# Fitting a minibinder to an ArsR family regulator

A largely helical surface that mixes greasy side chains with charged and polar ones poses a chemical problem: a binder must cover the former without stranding the latter. The target here is an ArsR family transcriptional regulator from Bacillota, and the binder has 89 residues. All structures and outcomes below are model predictions, with no experimental test behind them.

Target: MRKCKFRMSKIASEFKKCKGAFIALGDETRQQIILALLESDCRGIRVGEITEKTNLSRPAVSHHLKILKEAGIINMRREGTKNYYFVDADQSQWKRILELVQLIYKAACDIKENDSRKEEPW

Starting binder: DAARAISALLDFADALARRVRRRLRRADDDDTRRRLRTLARSMPAAVAALSIEARRFRSGSSSSDFQSFLSALSTLAIRMTDAFDALAS

Each variant is compared with the parent, the best design so far, which stays in place unless a replacement is announced. Target residues are marked as such; all others are the binder's.

## Variant 1

Is F12→L/A15→P beneficial, detrimental or neutral?

Result: Predicted to be strongly detrimental. In helix 1, L12 keeps the F12 contacts with target M8, I11 and I104 but loses target A107 and W122. P15 gives up alanine's faint contacts and may distort the helix. The pair leaves their separate effects unclear.

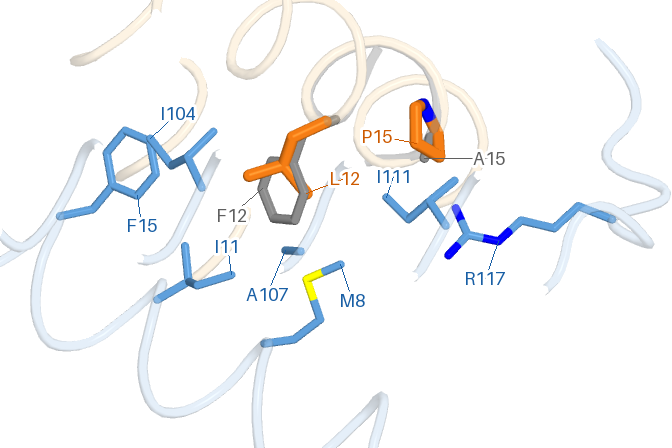
F12→L/A15→P near target M8, I11 and I104, with old side chains gray, new ones orange and target residues blue. Throughout, dashed lines are the polar contacts of just the one model drawn; the text counts only contacts that most of the models share.

## Variant 2

Is A15→H/I78→K expected to enhance or reduce affinity?

Result: Expected to reduce it greatly. No reliable bound arrangement emerges. Histidine adds bulk near target I111 and W122, while lysine puts a charge where helix 3 met hydrophobic target I23. Either could be responsible.

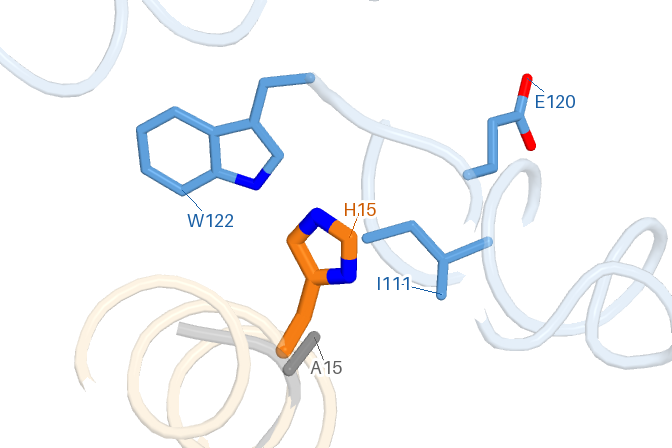
A15→H beside target I111, E120 and W122.

## Variant 3

Does A15→P alone carry a binding penalty?

Result: Yes, a large predicted one. Light contacts with target I111 and W122 vanish, as does the distant hydrogen bond from Q67 to target Q31. Proline cannot donate a backbone hydrogen bond, so a disturbed helix is the likely cause.

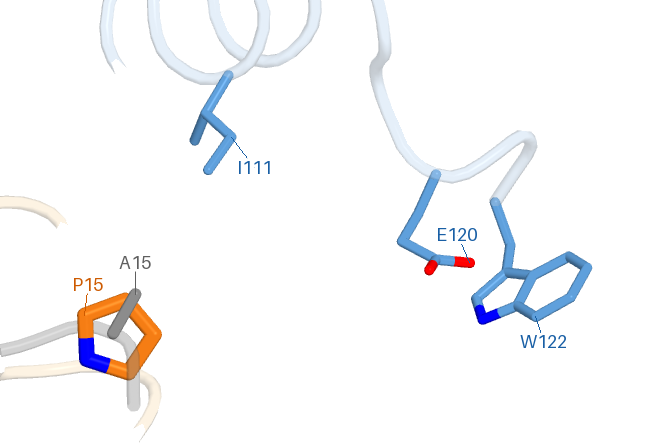
A15→P with target I111, E120 and W122.

## Variant 4

What does A3→E do to the interaction?

Result: It loosens it in the model. Neither residue, near the start of helix 1, holds a lasting target contact, so the contacts offer no explanation.

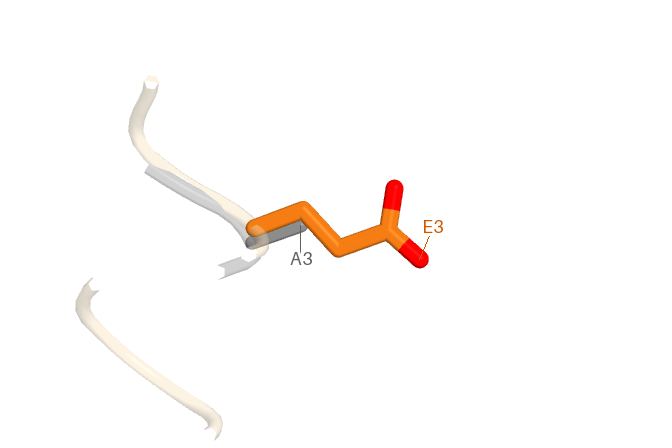
A3→E, with no target residue close enough to draw.

## Variant 5

Which label suits S63→R: beneficial, detrimental or neutral?

Result: Detrimental, by prediction. Serine in helix 3 only grazes target L35 and E39, whereas arginine lies against the leucine and forms a salt bridge with the glutamate. These apparent gains leave the setback unexplained.

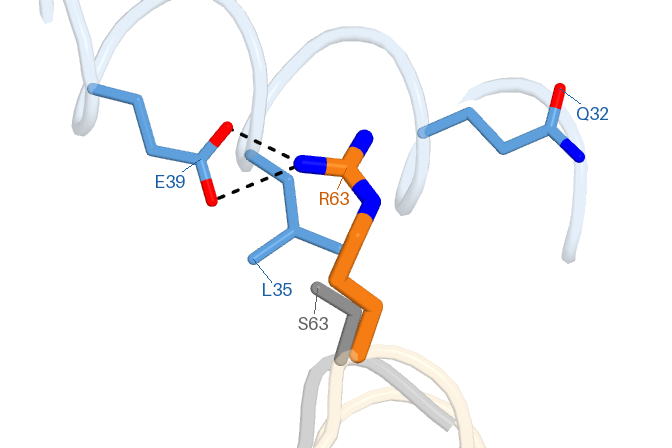
S63→R near target Q32, L35 and E39.

## Variant 6

Should I78→V raise or lower affinity?

Result: It is expected to lower it sharply. Isoleucine rests against target I23, which valine, one carbon shorter, scarcely reaches. This hydrophobic contact seems to need the extra length.

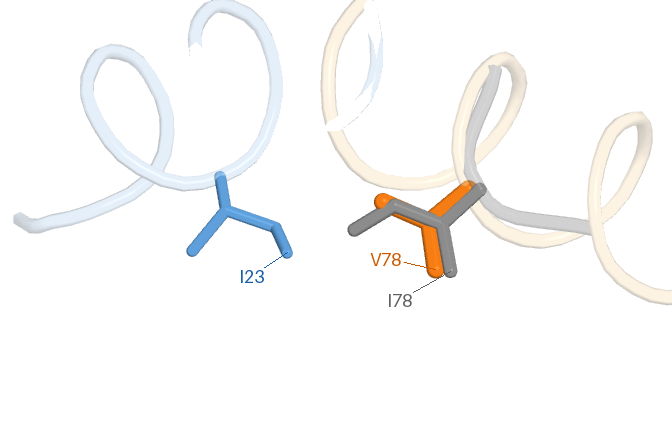
I78→V opposite target I23.

## Variant 7

Is there a binding cost to Q67→S/A77→V?

Result: Yes, a heavy predicted cost, with no dependable pose. In helix 3, Q67 hydrogen-bonds to target Q31 and the target E28 backbone, a reach serine probably lacks. Valine may also crowd target F22, which A77 touches. Neither change is isolated.

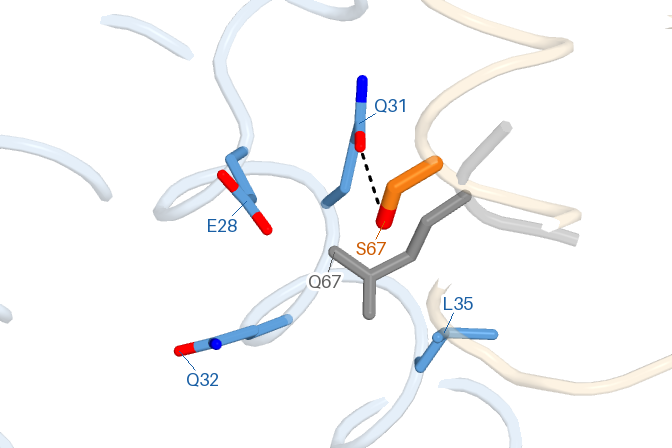
Q67→S among target E28, Q31, Q32 and L35.

## Variant 8

How does L73→F affect the interaction?

Result: It is predicted to loosen it. Leucine in helix 3 has no stable target contact, while phenylalanine reaches target F22 and I97. Despite further gains along helix 1, F12 loses target A107 and Q67 its hydrogen bond to target Q31. The ring may shift how the binder sits.

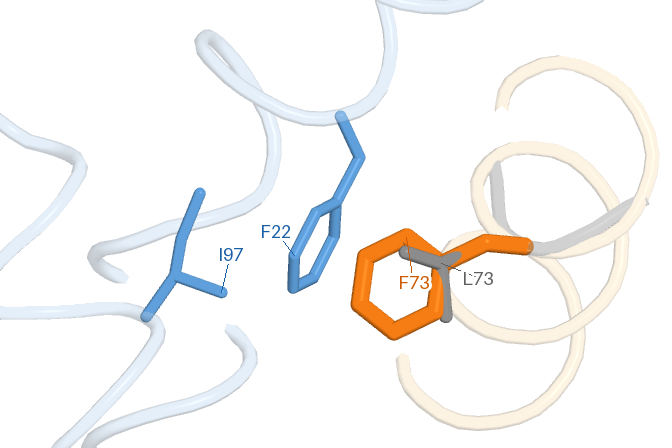
L73→F beside target F22 and I97.

## Variant 9

Would you call F84→I beneficial, detrimental or neutral?

Result: Highly detrimental in the model, which finds no convincing pose. Late in helix 3, F84 covers target I11, A12 and F15. Isoleucine is also hydrophobic, but probably cannot replace that broad, flat ring.

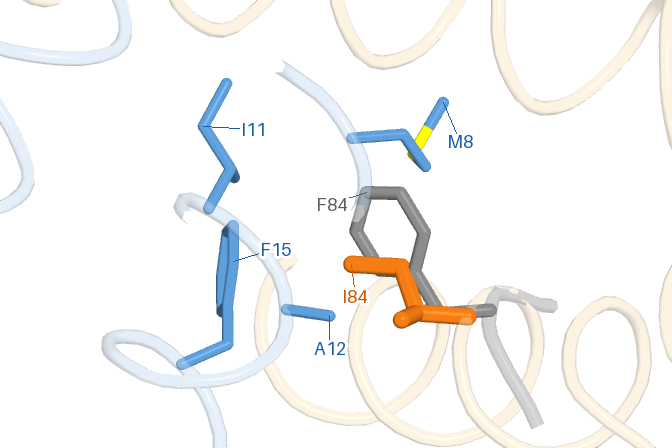
F84→I facing target M8, I11, A12 and F15.

## Variant 10

Is D11→L/F84→H likely to enhance or reduce affinity?

Result: A large reduction is expected, and the pose is uncertain. Leucine in helix 1 cannot keep the D11 salt bridge to target K112, and histidine offers a smaller, more polar ring to a greasy patch. Both may contribute.

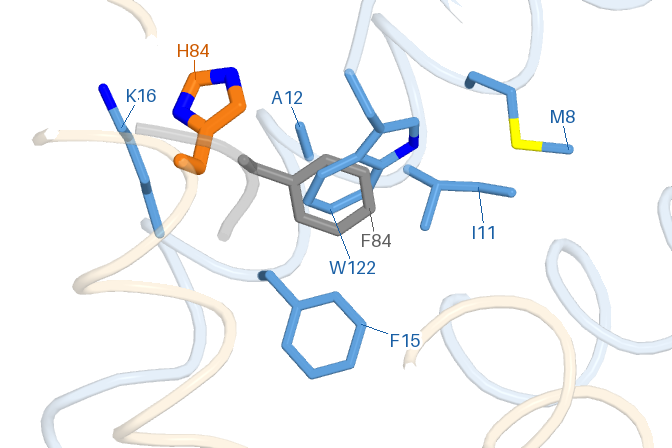
F84→H near target I11, A12 and F15.

## Variant 11

Any binding penalty from A77→G?

Result: None; the model predicts a bonus, and this becomes the parent. Alanine presses against target F22, while glycine just brushes target F15 and F22. F66 gains target L38 and T81 gains target F15, although L9 loses target I104 and F12 loses target A107. Removing the methyl group may let helix 3 settle closer.

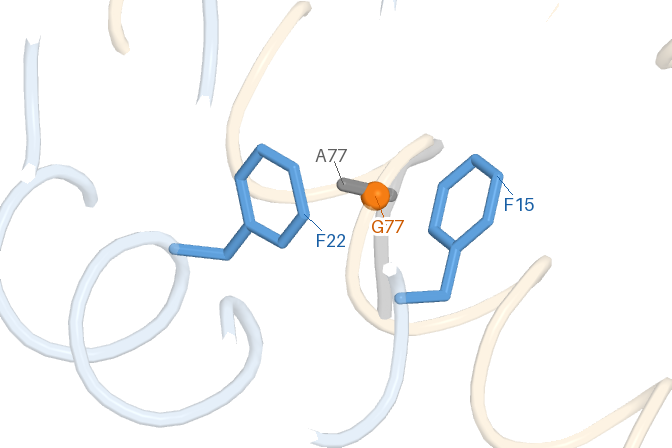
A77→G beside target F15 and F22.

## Variant 12

What happens to the interaction with R19→H?

Result: It loosens, by prediction. Both residues contact target W122 from helix 1, so no lost contact explains this. Arginine's positive charge may better suit the tryptophan ring and nearby target E120.

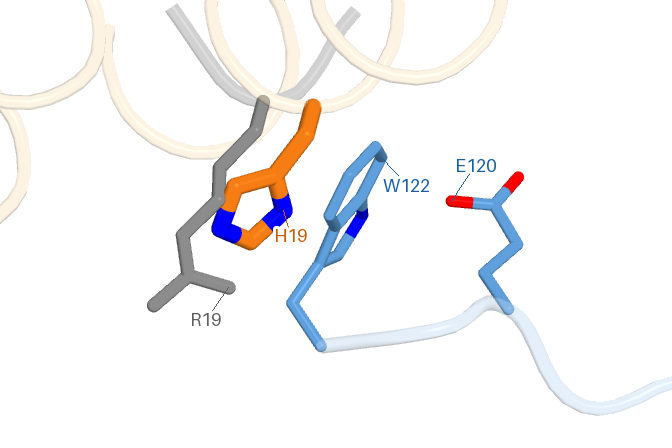
R19→H with target E120 and W122.

## Variant 13

Does R4→E/I78→V count as beneficial, detrimental or neutral?

Result: Predicted to be detrimental. In helix 1, E4 hydrogen-bonds to target Y105, against which arginine rested. V78 keeps target F22 but loses target I23. That echoes variant 6, though the share due to R4→E is unknown.

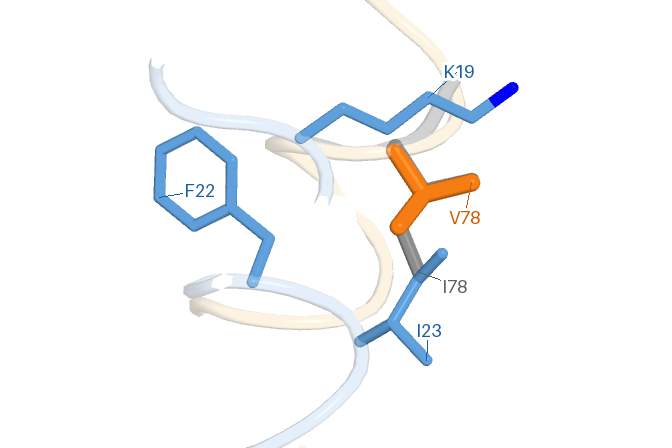
I78→V near target K19, F22 and I23.

## Variant 14

Would A15→L be affinity-enhancing or affinity-reducing?

Result: Expected to be reducing. Alanine nestles against target W122 in this parent, but leucine loses that contact and merely skims target I111. Leucine favors helices, so its size is the likelier problem.

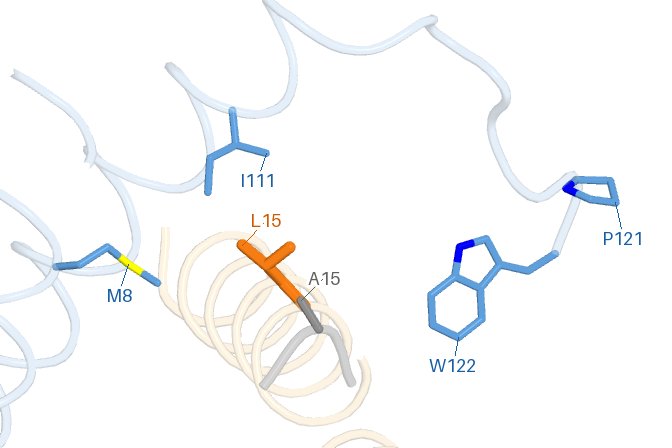
A15→L near target I111, P121 and W122.

## Variant 15

Does binding pay a price for F12→P/G77→V?

Result: Yes, a steep predicted one, with no trustworthy pose. Proline removes the ring that contacts target M8, I11, I104 and W122, and may kink helix 1. Valine adds bulk beside target F15 and F22. Either could suffice.

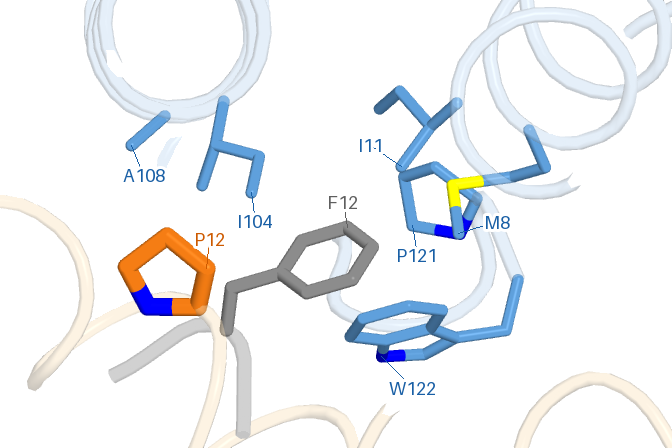
F12→P amid target M8, I11, I104 and W122.

## Variant 16

What does A5→Y/S63→R do to the interaction?

Result: It tightens it in the model, and this becomes the parent. In helix 1, alanine hardly reaches target V101 and Y105, while tyrosine lies against both and target Q102. R63 keeps serine's contact with target L35 and adds a salt bridge to target E39. Since S63→R alone fared worse on an earlier parent, tyrosine is a plausible contributor, but it is not tried alone.

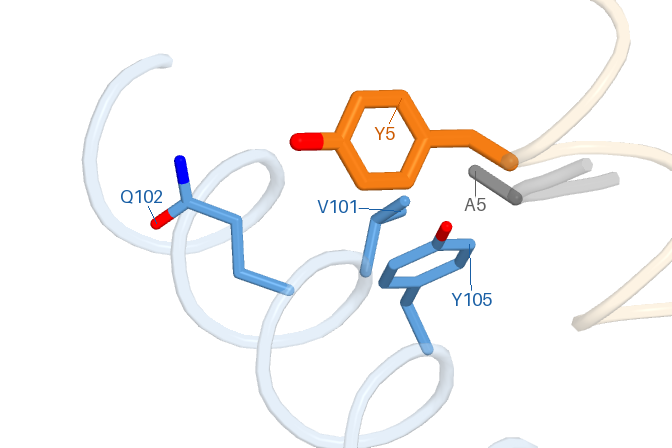
A5→Y beside target V101, Q102 and Y105.

## Variant 17

Is L73→Y beneficial, detrimental or neutral?

Result: Predicted to be very detrimental. Tyrosine firms up leucine's slight contact with target F22, and R4 and F12 gain contacts, but Y5 loses target Q102. As with phenylalanine, a ring here may push the binder out of position.

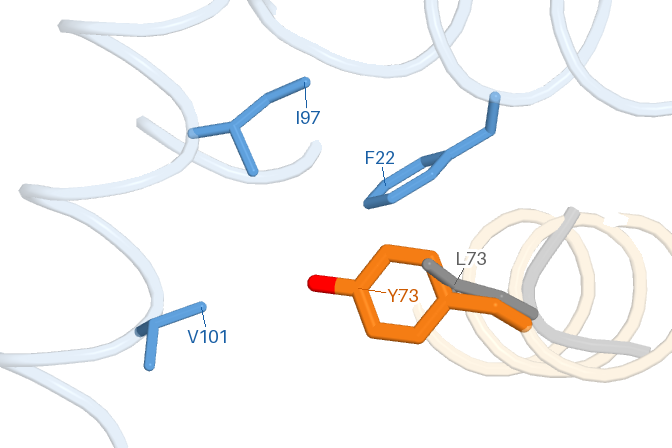
L73→Y near target F22, I97 and V101.

## Variant 18

Is R19→H/Q67→L expected to enhance or reduce affinity?

Result: Expected to reduce it. H19 still touches target W122. L67 keeps target Q31 and L35 and adds target Q32, but cannot hydrogen-bond to the target E28 backbone. S71 also loses its bond to target Q31, while D11 and S74 gain contacts. R19→H already fared worse alone, so leucine's own effect is unclear.

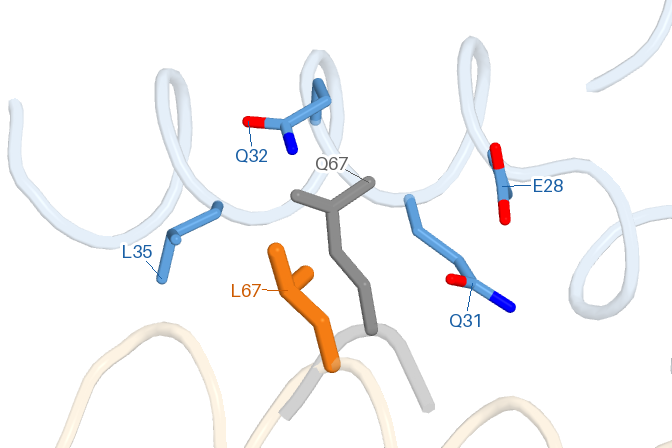
Q67→L among target E28, Q31, Q32 and L35.

## What this target wants

The best design is variant 16, carrying A5→Y/S63→R/A77→G. It is predicted to bind far better than the starting design, with a confidently modelled interface.

Final binder: DAARYISALLDFADALARRVRRRLRRADDDDTRRRLRTLARSMPAAVAALSIEARRFRSGSSRSDFQSFLSALSTLGIRMTDAFDALAS

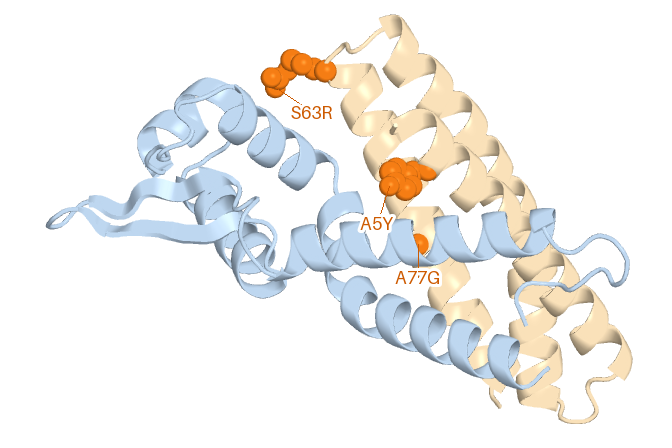
The final complex, with the target pale blue, the binder pale orange and side chains that differ from the start as orange spheres.

The predictions favor a hydrophobic center carried by helices 1 and 3: F12 among target M8, I11, I104 and W122, F84 over target I11, A12 and F15, and full-length I78 against target F22 and I23. They also favor small residues at close approaches, alanine at 15 and glycine at 77.

Around that center, the preferred model places aromatic Y5 against target V101, Q102 and Y105, and R19 against target W122. Q67, S71 and S74 supply hydrogen bonds. Salt bridges join R18 and R22 to target E120, D82 to target K19, and R63 to target E39, although R63 is favored only in combination.

The predictions argue against proline or bulk at 15, aromatic rings at 73, shortening I78, replacing the F84 ring, histidine at 19 and glutamate at 3. Valine at 77 is suspect, though seen only in paired changes. Throughout, they favor side chains that fit the available space, and an added contact does not guarantee a better design.